Target, a PID domain-containing protein from Strongyloidea: MDFTFSTCYLGDTKVRFFERFDSHNNVTHESYRSNEENVVDQIENAQIDGILPVEANELQKVNVRVSKHGVWISRNVDSTTVDRIPLVNIVFSLAYDDGFNKYNVAMVVKARQYEPEYKCHVFQCNSLREADEFLRKIDHLFDSVVDTIERREAEECEWVDV

Starting minibinder: SREEIVREIRKVLRKIIKILAKYNKYAAYNAAMALEMLKESMKTGDFGEVIRILEFFAKETKAAAKEHPPSPDIEELEELTDELEELTEELRRQ

Predicted starting complex, target first:
Amino acid sequence: MDFTFSTCYLGDTKVRFFERFDSHNNVTHESYRSNEENVVDQIENAQIDGILPVEANELQKVNVRVSKHGVWISRNVDSTTVDRIPLVNIVFSLAYDDGFNKYNVAMVVKARQYEPEYKCHVFQCNSLREADEFLRKIDHLFDSVVDTIERREAEECEWVDV
Amino acid sequence: SREEIVREIRKVLRKIIKILAKYNKYAAYNAAMALEMLKESMKTGDFGEVIRILEFFAKETKAAAKEHPPSPDIEELEELTDELEELTEELRRQ
Repeated sequence: MDFTFSTCYLGDTKVRFFERFDSHNNVTHESYRSNEENVVDQIENAQIDGILPVEANELQKVNVRVSKHGVWISRNVDSTTVDRIPLVNIVFSLAYDDGFNKYNVAMVVKARQYEPEYKCHVFQCNSLREADEFLRKIDHLFDSVVDTIERREAEECEWVDV
Repeated sequence: SREEIVREIRKVLRKIIKILAKYNKYAAYNAAMALEMLKESMKTGDFGEVIRILEFFAKETKAAAKEHPPSPDIEELEELTDELEELTEELRRQ
């Protein structure tokens, strides 16, 4: 399962992130904001601070290849690699409306293995539908890999081995 | 025996994956990758890396479960991670 998206890339920024059991839905403490709210706030602060642009230009077009081997971001203009992200490093993703008719996808990744250091890659899509499809394809990839492993494991347990 | 301990760890991981898939597909994927690495370690005889991964995974999963509101799934997950920690320690002694 392998697919490529043509989209715009705003860049990445360091983020504070708390890995929660339910990655998209729940706050475990009354005072905690959702992961979505916290990530969006930090992206917007980075935009206010000039670390990330609010709107992509033509030179920021990228191809994003997604497969079981990871996420590969390359520039559209010259195919140079921006980043390669192992799937195991992806800990959170969301799509959001920035309030100015732009539809962004945020992907939070571990910056360093075994340490609580994260960065967020931000992509800007032309529509909510494109942003949702980007997320849906990523989600489907994770589900597909997990389903394949579970199916193989169940078959091996039915066969008497050790 | 090592083979029996690995078999029990695989059973526990399957149950953990099934629960995690409802809540956090990234965590479920990590558990599935640990299961695959465990099977590879059986082929090579080298368990050092997978033991570290299982210890880290169990610790992180238990901590995350404690932050979630109580439910039957969370209670089961806490029991499973405790069992995983015990089995991983037994594996390390092999």

All structures and outcomes below were predicted computationally, and none was confirmed by experiment.

## Variant 1

With M33→L and H68→L installed, the binder was predicted to be far inferior to the starting design, which remained the baseline. Binder M33 had grazed target V145 and I149, and loop residue H68 had rested against target F21. The variant could not be placed confidently, so contacts could not explain the loss.

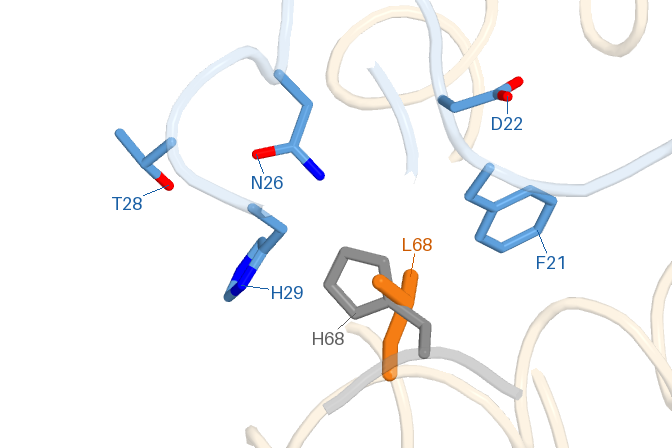
Binder edit H68→L (old side chain gray, new orange) is shown with target F21, D22, N26, T28 and H29 (blue). The close-ups each come from a single predicted structure, whose polar contacts are dashed; some don't hold up in repeat predictions, and the text doesn't count them.

## Variant 2

Carrying L20→M and H68→I, the binder was essentially unchanged in predicted binding, and the baseline stood. Both positions lost target F21 as the pose shifted. New contacts, including binder M33 with target V88 and binder E49 with target Y114, may have compensated.

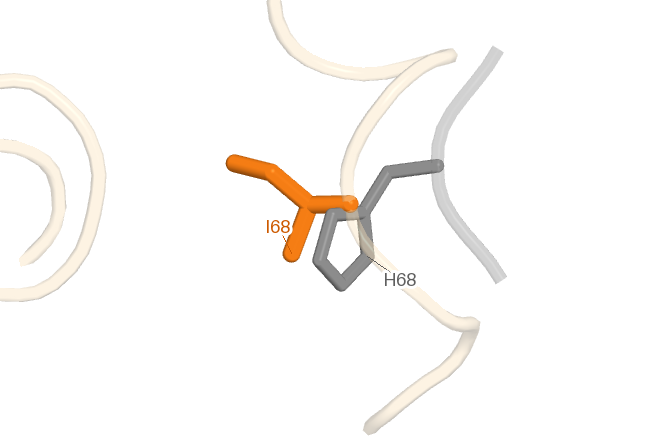
Binder edit H68→I is shown with the old binder superimposed on the new pose.

## Variant 3

The I53→F variant's modelled engagement with the target intensified greatly, and it became the baseline. In binder helix 3, isoleucine had scarcely reached target Y114, whereas phenylalanine packed against both Y114 and V88. The larger aromatic side chain probably filled the space between these hydrophobic surfaces.

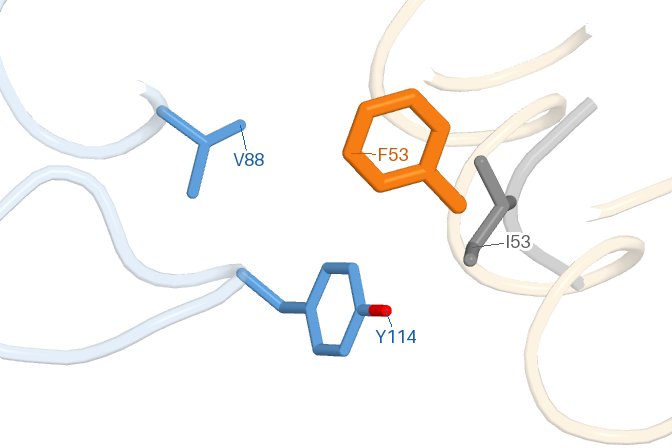
Binder edit I53→F is shown with target V88 and Y114.

## Variant 4

With R10→P installed, the binder was predicted to be inferior, and the edit was dropped. Binder R10 had formed salt bridges with target E153 and E156. Proline removed both and may also have strained helix 1, although binder R14 gained a bridge to target E153.

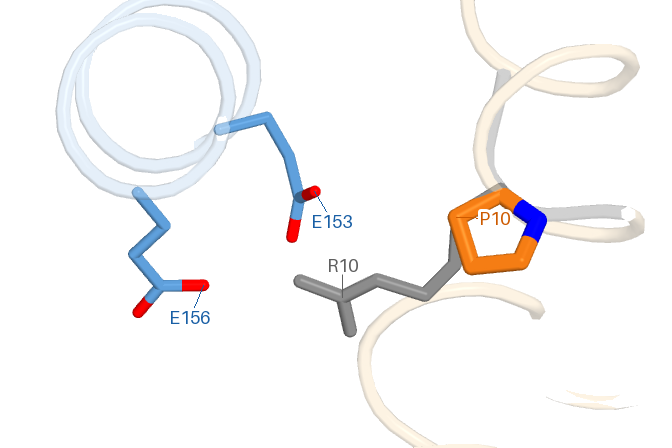
Binder edit R10→P is shown with target E153 and E156.

## Variant 5

Carrying E67→Q, the binder roughly matched the baseline in computed binding and did not replace it. In this baseline, binder E67 in helix 3 had no stable partner, and glutamine only brushed target E19 and R20, so little was apparently at stake.

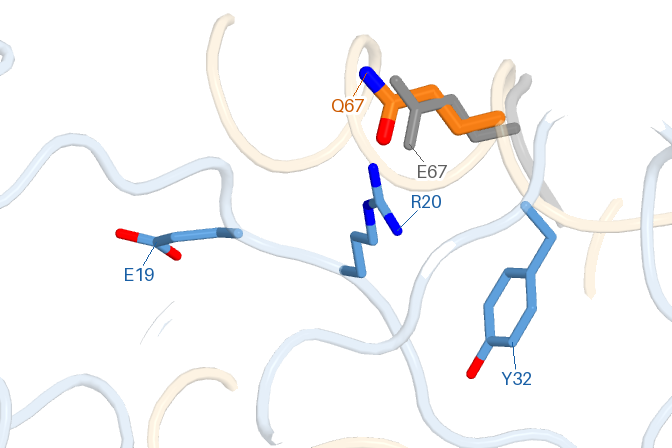
Binder edit E67→Q is shown with target E19, R20 and Y32.

## Variant 6

The E36→K and E49→D variant's predicted engagement faded, and neither edit was kept. Binder residue 36 still lay against target I149, but its reversed charge may have been unfavorable near target R152. The shorter binder D49 lost the hydrogen bond to target Y114. The two effects were not separated.

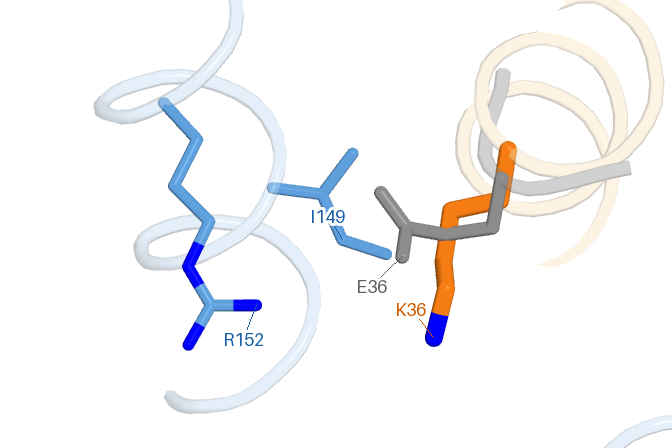
Binder edit E36→K is shown with target I149 and R152.

## Variant 7

With A21→K and Y29→F installed, the binder was predicted to be superior and became the baseline. Where alanine had made no lasting contact, K21 reached from binder helix 1 to target V146 and formed salt bridges with D147 and E150. Binder F29 kept the tyrosine's partners, target L87, V88, F142, V145 and V146. Charge pairing, removal of a hydroxyl from a nonpolar site, or both may have helped.

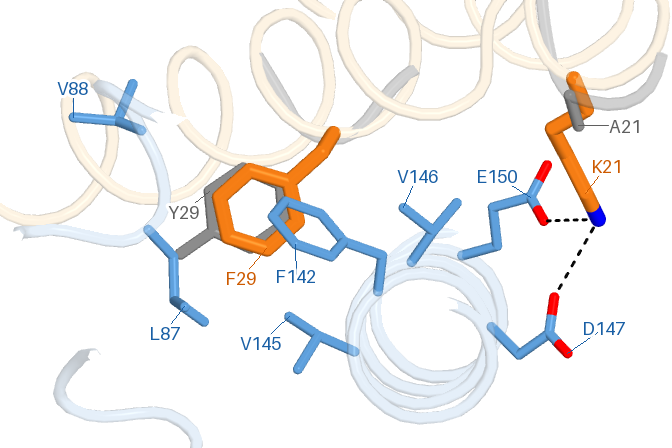
Binder edits Y29→F and A21→K are shown with target L87, V88, F142, V145, V146, D147 and E150.

## Variant 8

Carrying A27→L and E67→S, the binder improved in predicted binding, and both edits entered the baseline. Binder L27 in helix 2 gained a hydrophobic contact with target F18. Binder S67 touched target F18 and E19, giving up the salt bridge to target R20 that glutamate had made in the preceding baseline. Binder N24 and N30 gained hydrogen bonds to the target backbone at V91 and V88, respectively, suggesting that the edits together allowed closer seating.

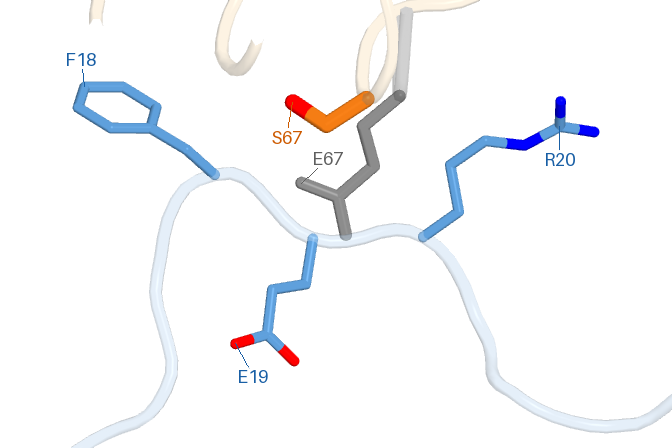
Binder edit E67→S is shown with target F18, E19 and R20, with the old binder superimposed on the new pose.

## Variant 9

The I17→H and K25→N variant's computed engagement faded sharply, and it was discarded. Binder H17 exchanged packing on target E150 for a hydrogen bond, while binder N25 lost the lysine's contact with target D139 and salt bridge to D143. The pose shifted, and binder K21 lost its bridge to target D147. Weaker charge pairing along this acidic helix plausibly contributed.

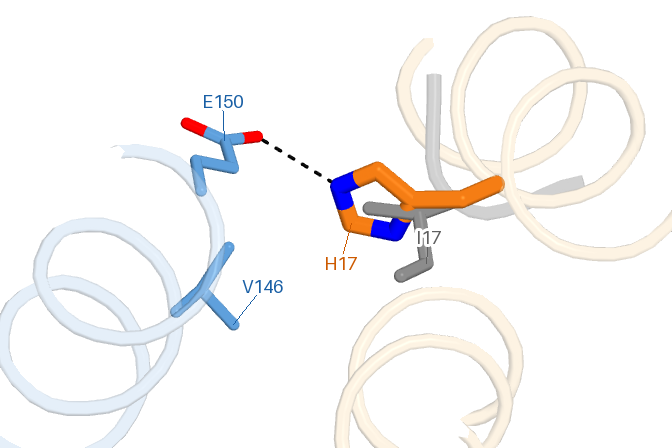
Binder edit I17→H is shown with target V146 and E150.

## Variant 10

With E49→K installed, the binder was predicted to be about equivalent, leaving the baseline in place. Binder K49 gave up the hydrogen bond and most of the contact with target Y114. That bond therefore seemed dispensable, pointing tentatively to E36→K as the costly edit in variant 6.

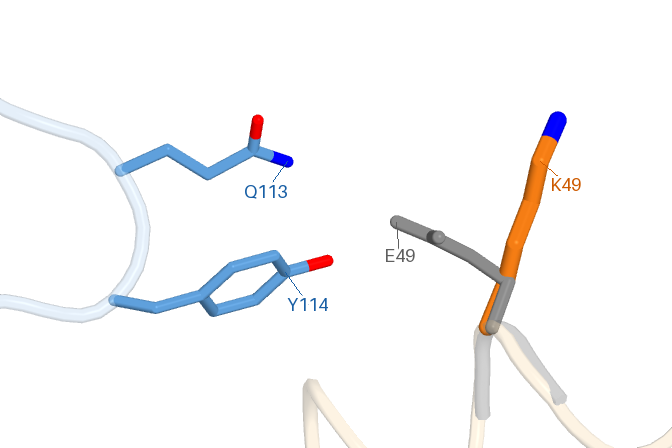
Binder edit E49→K is shown with target Q113 and Y114.

## Variant 11

Carrying R10→N and Y26→V, the binder was severely impaired in modelled binding and was set aside. Binder N10 lost the salt bridges to target E153 and E156. Binder Y26 had packed against target I90, V91, F92 and F142 and hydrogen-bonded to S93 and D139, whereas the small valine retained only V91 and F142. Both losses probably mattered.

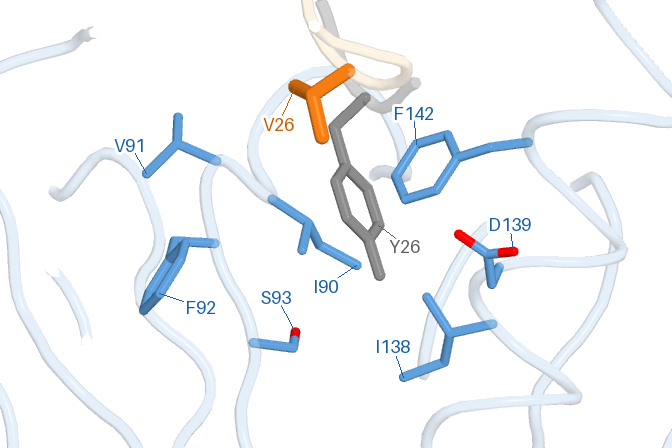
Binder edit Y26→V is shown with target I90, V91, F92, S93, I138, D139 and F142.

## Variant 12

The K18→H and P69→I variant's predicted engagement weakened, and the baseline was retained. Binder residue 18 lost a marginal contact with target E150, and loop residue 69 lost its packing against target Y32. The backbone hydrogen bonds made by binder N24 and N30 also disappeared, so the rigid proline may have helped position the binder.

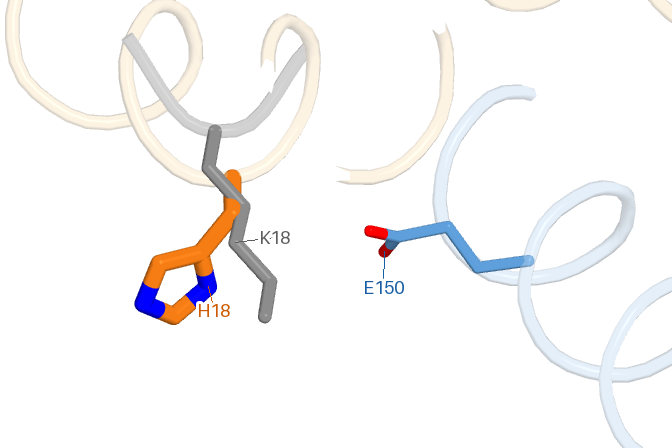
Binder edit K18→H is shown with target E150.

## Variant 13

With S67→F and P69→M installed, the binder was computed to be inferior and was not carried forward. Binder F67 added contacts with target R20 and N35, but M69 lost target Y32. Binder L27 also left target F18, and N24 lost its bond to target V91. Added bulk or a looser loop may have disturbed the fit.

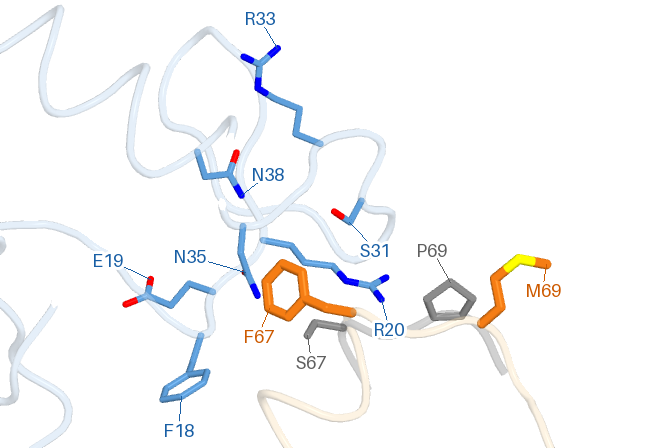
Binder edits S67→F and P69→M are shown with target residues including F18, E19, R20 and N35, with the old binder superimposed on the new pose.

## Variant 14

Carrying K25→R and A63→L, the binder was little changed in predicted binding, and the baseline stood. Binder R25 kept the salt bridge to target D143 and added one to D139, suggesting that either positive side chain sufficed. Binder L63, like alanine, only skimmed target F18.

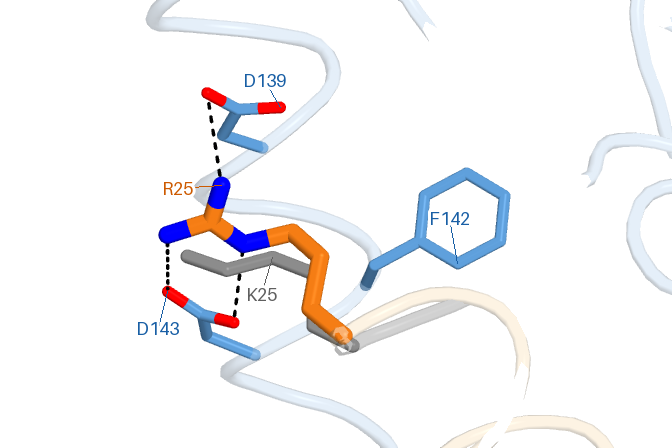
Binder edit K25→R is shown with target D139, F142 and D143.

## Variant 15

The A28→W and K66→Q variant's modelled engagement fell steeply, and both edits were dropped. Binder A28 had just reached target V146, whereas tryptophan pressed against D143 and V146. The pose shifted, and binder R14, I17 and K21 lost packing on the target helix. Binder residue 66 lost only a faint contact with target R20, making crowding by tryptophan the likelier cause.

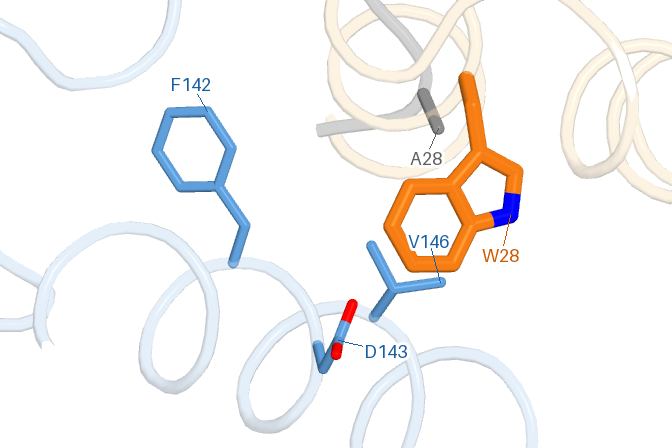
Binder edit A28→W is shown with target F142, D143 and V146.

## Variant 16

With A63→I installed, the binder was predicted to be inferior, and the baseline was kept. Isoleucine in binder helix 3 turned a glancing contact with target F18 into packing on F18 and E19. However, binder N24 lost its bond to target V91, and binder S67 left target F18. Since leucine had been tolerated here, the β-branched shape seemed more troublesome than size alone.

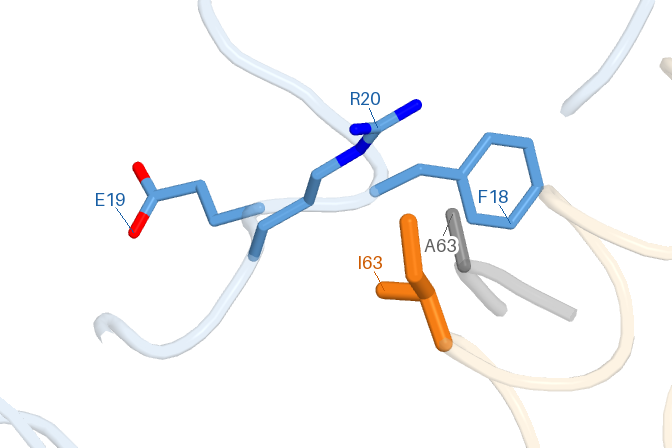
Binder edit A63→I is shown with target F18, E19 and R20.

## Overall result

The best design was variant 8: SREEIVREIRKVLRKIIKILKKYNKYLAFNAAMALEMLKESMKTGDFGEVIRFLEFFAKETKAAAKSHPPSPDIEELEELTDELEELTEELRRQ

It carried A21→K, A27→L, Y29→F, I53→F and E67→S, had a confidently modelled interface, and was predicted to bind far better than the start.

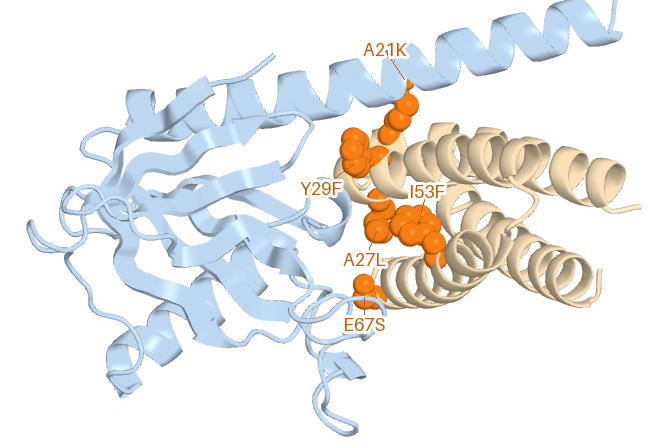
The final complex is shown with the target pale blue, the binder pale orange and side chains differing from the start as orange spheres.

The predictions favored an aromatic center on the binder: Y26 against target I90 to S93 and F142, F29 in the nonpolar patch around target V88 and V146, and F53 between target V88 and Y114. Only the gain from F53 was isolated by a single edit.

Along the target's acidic helix, from D139 to E156, they favored positive side chains at binder positions 10, 21 and 25, while binder E36 appeared best left acidic near target R152. Around target F18 and Y32, the favored binder combination was hydrophobic L27, small S67 and rigid P69, with N24 and N30 hydrogen-bonded to the target backbone.

The predictions disfavored proline at binder position 10 and isoleucine at 63. On the less direct evidence of paired edits, they also disfavored shrinking binder Y26, neutralizing K25, replacing P69, or placing bulky aromatics at 28 or 67, where added local contacts came with losses elsewhere.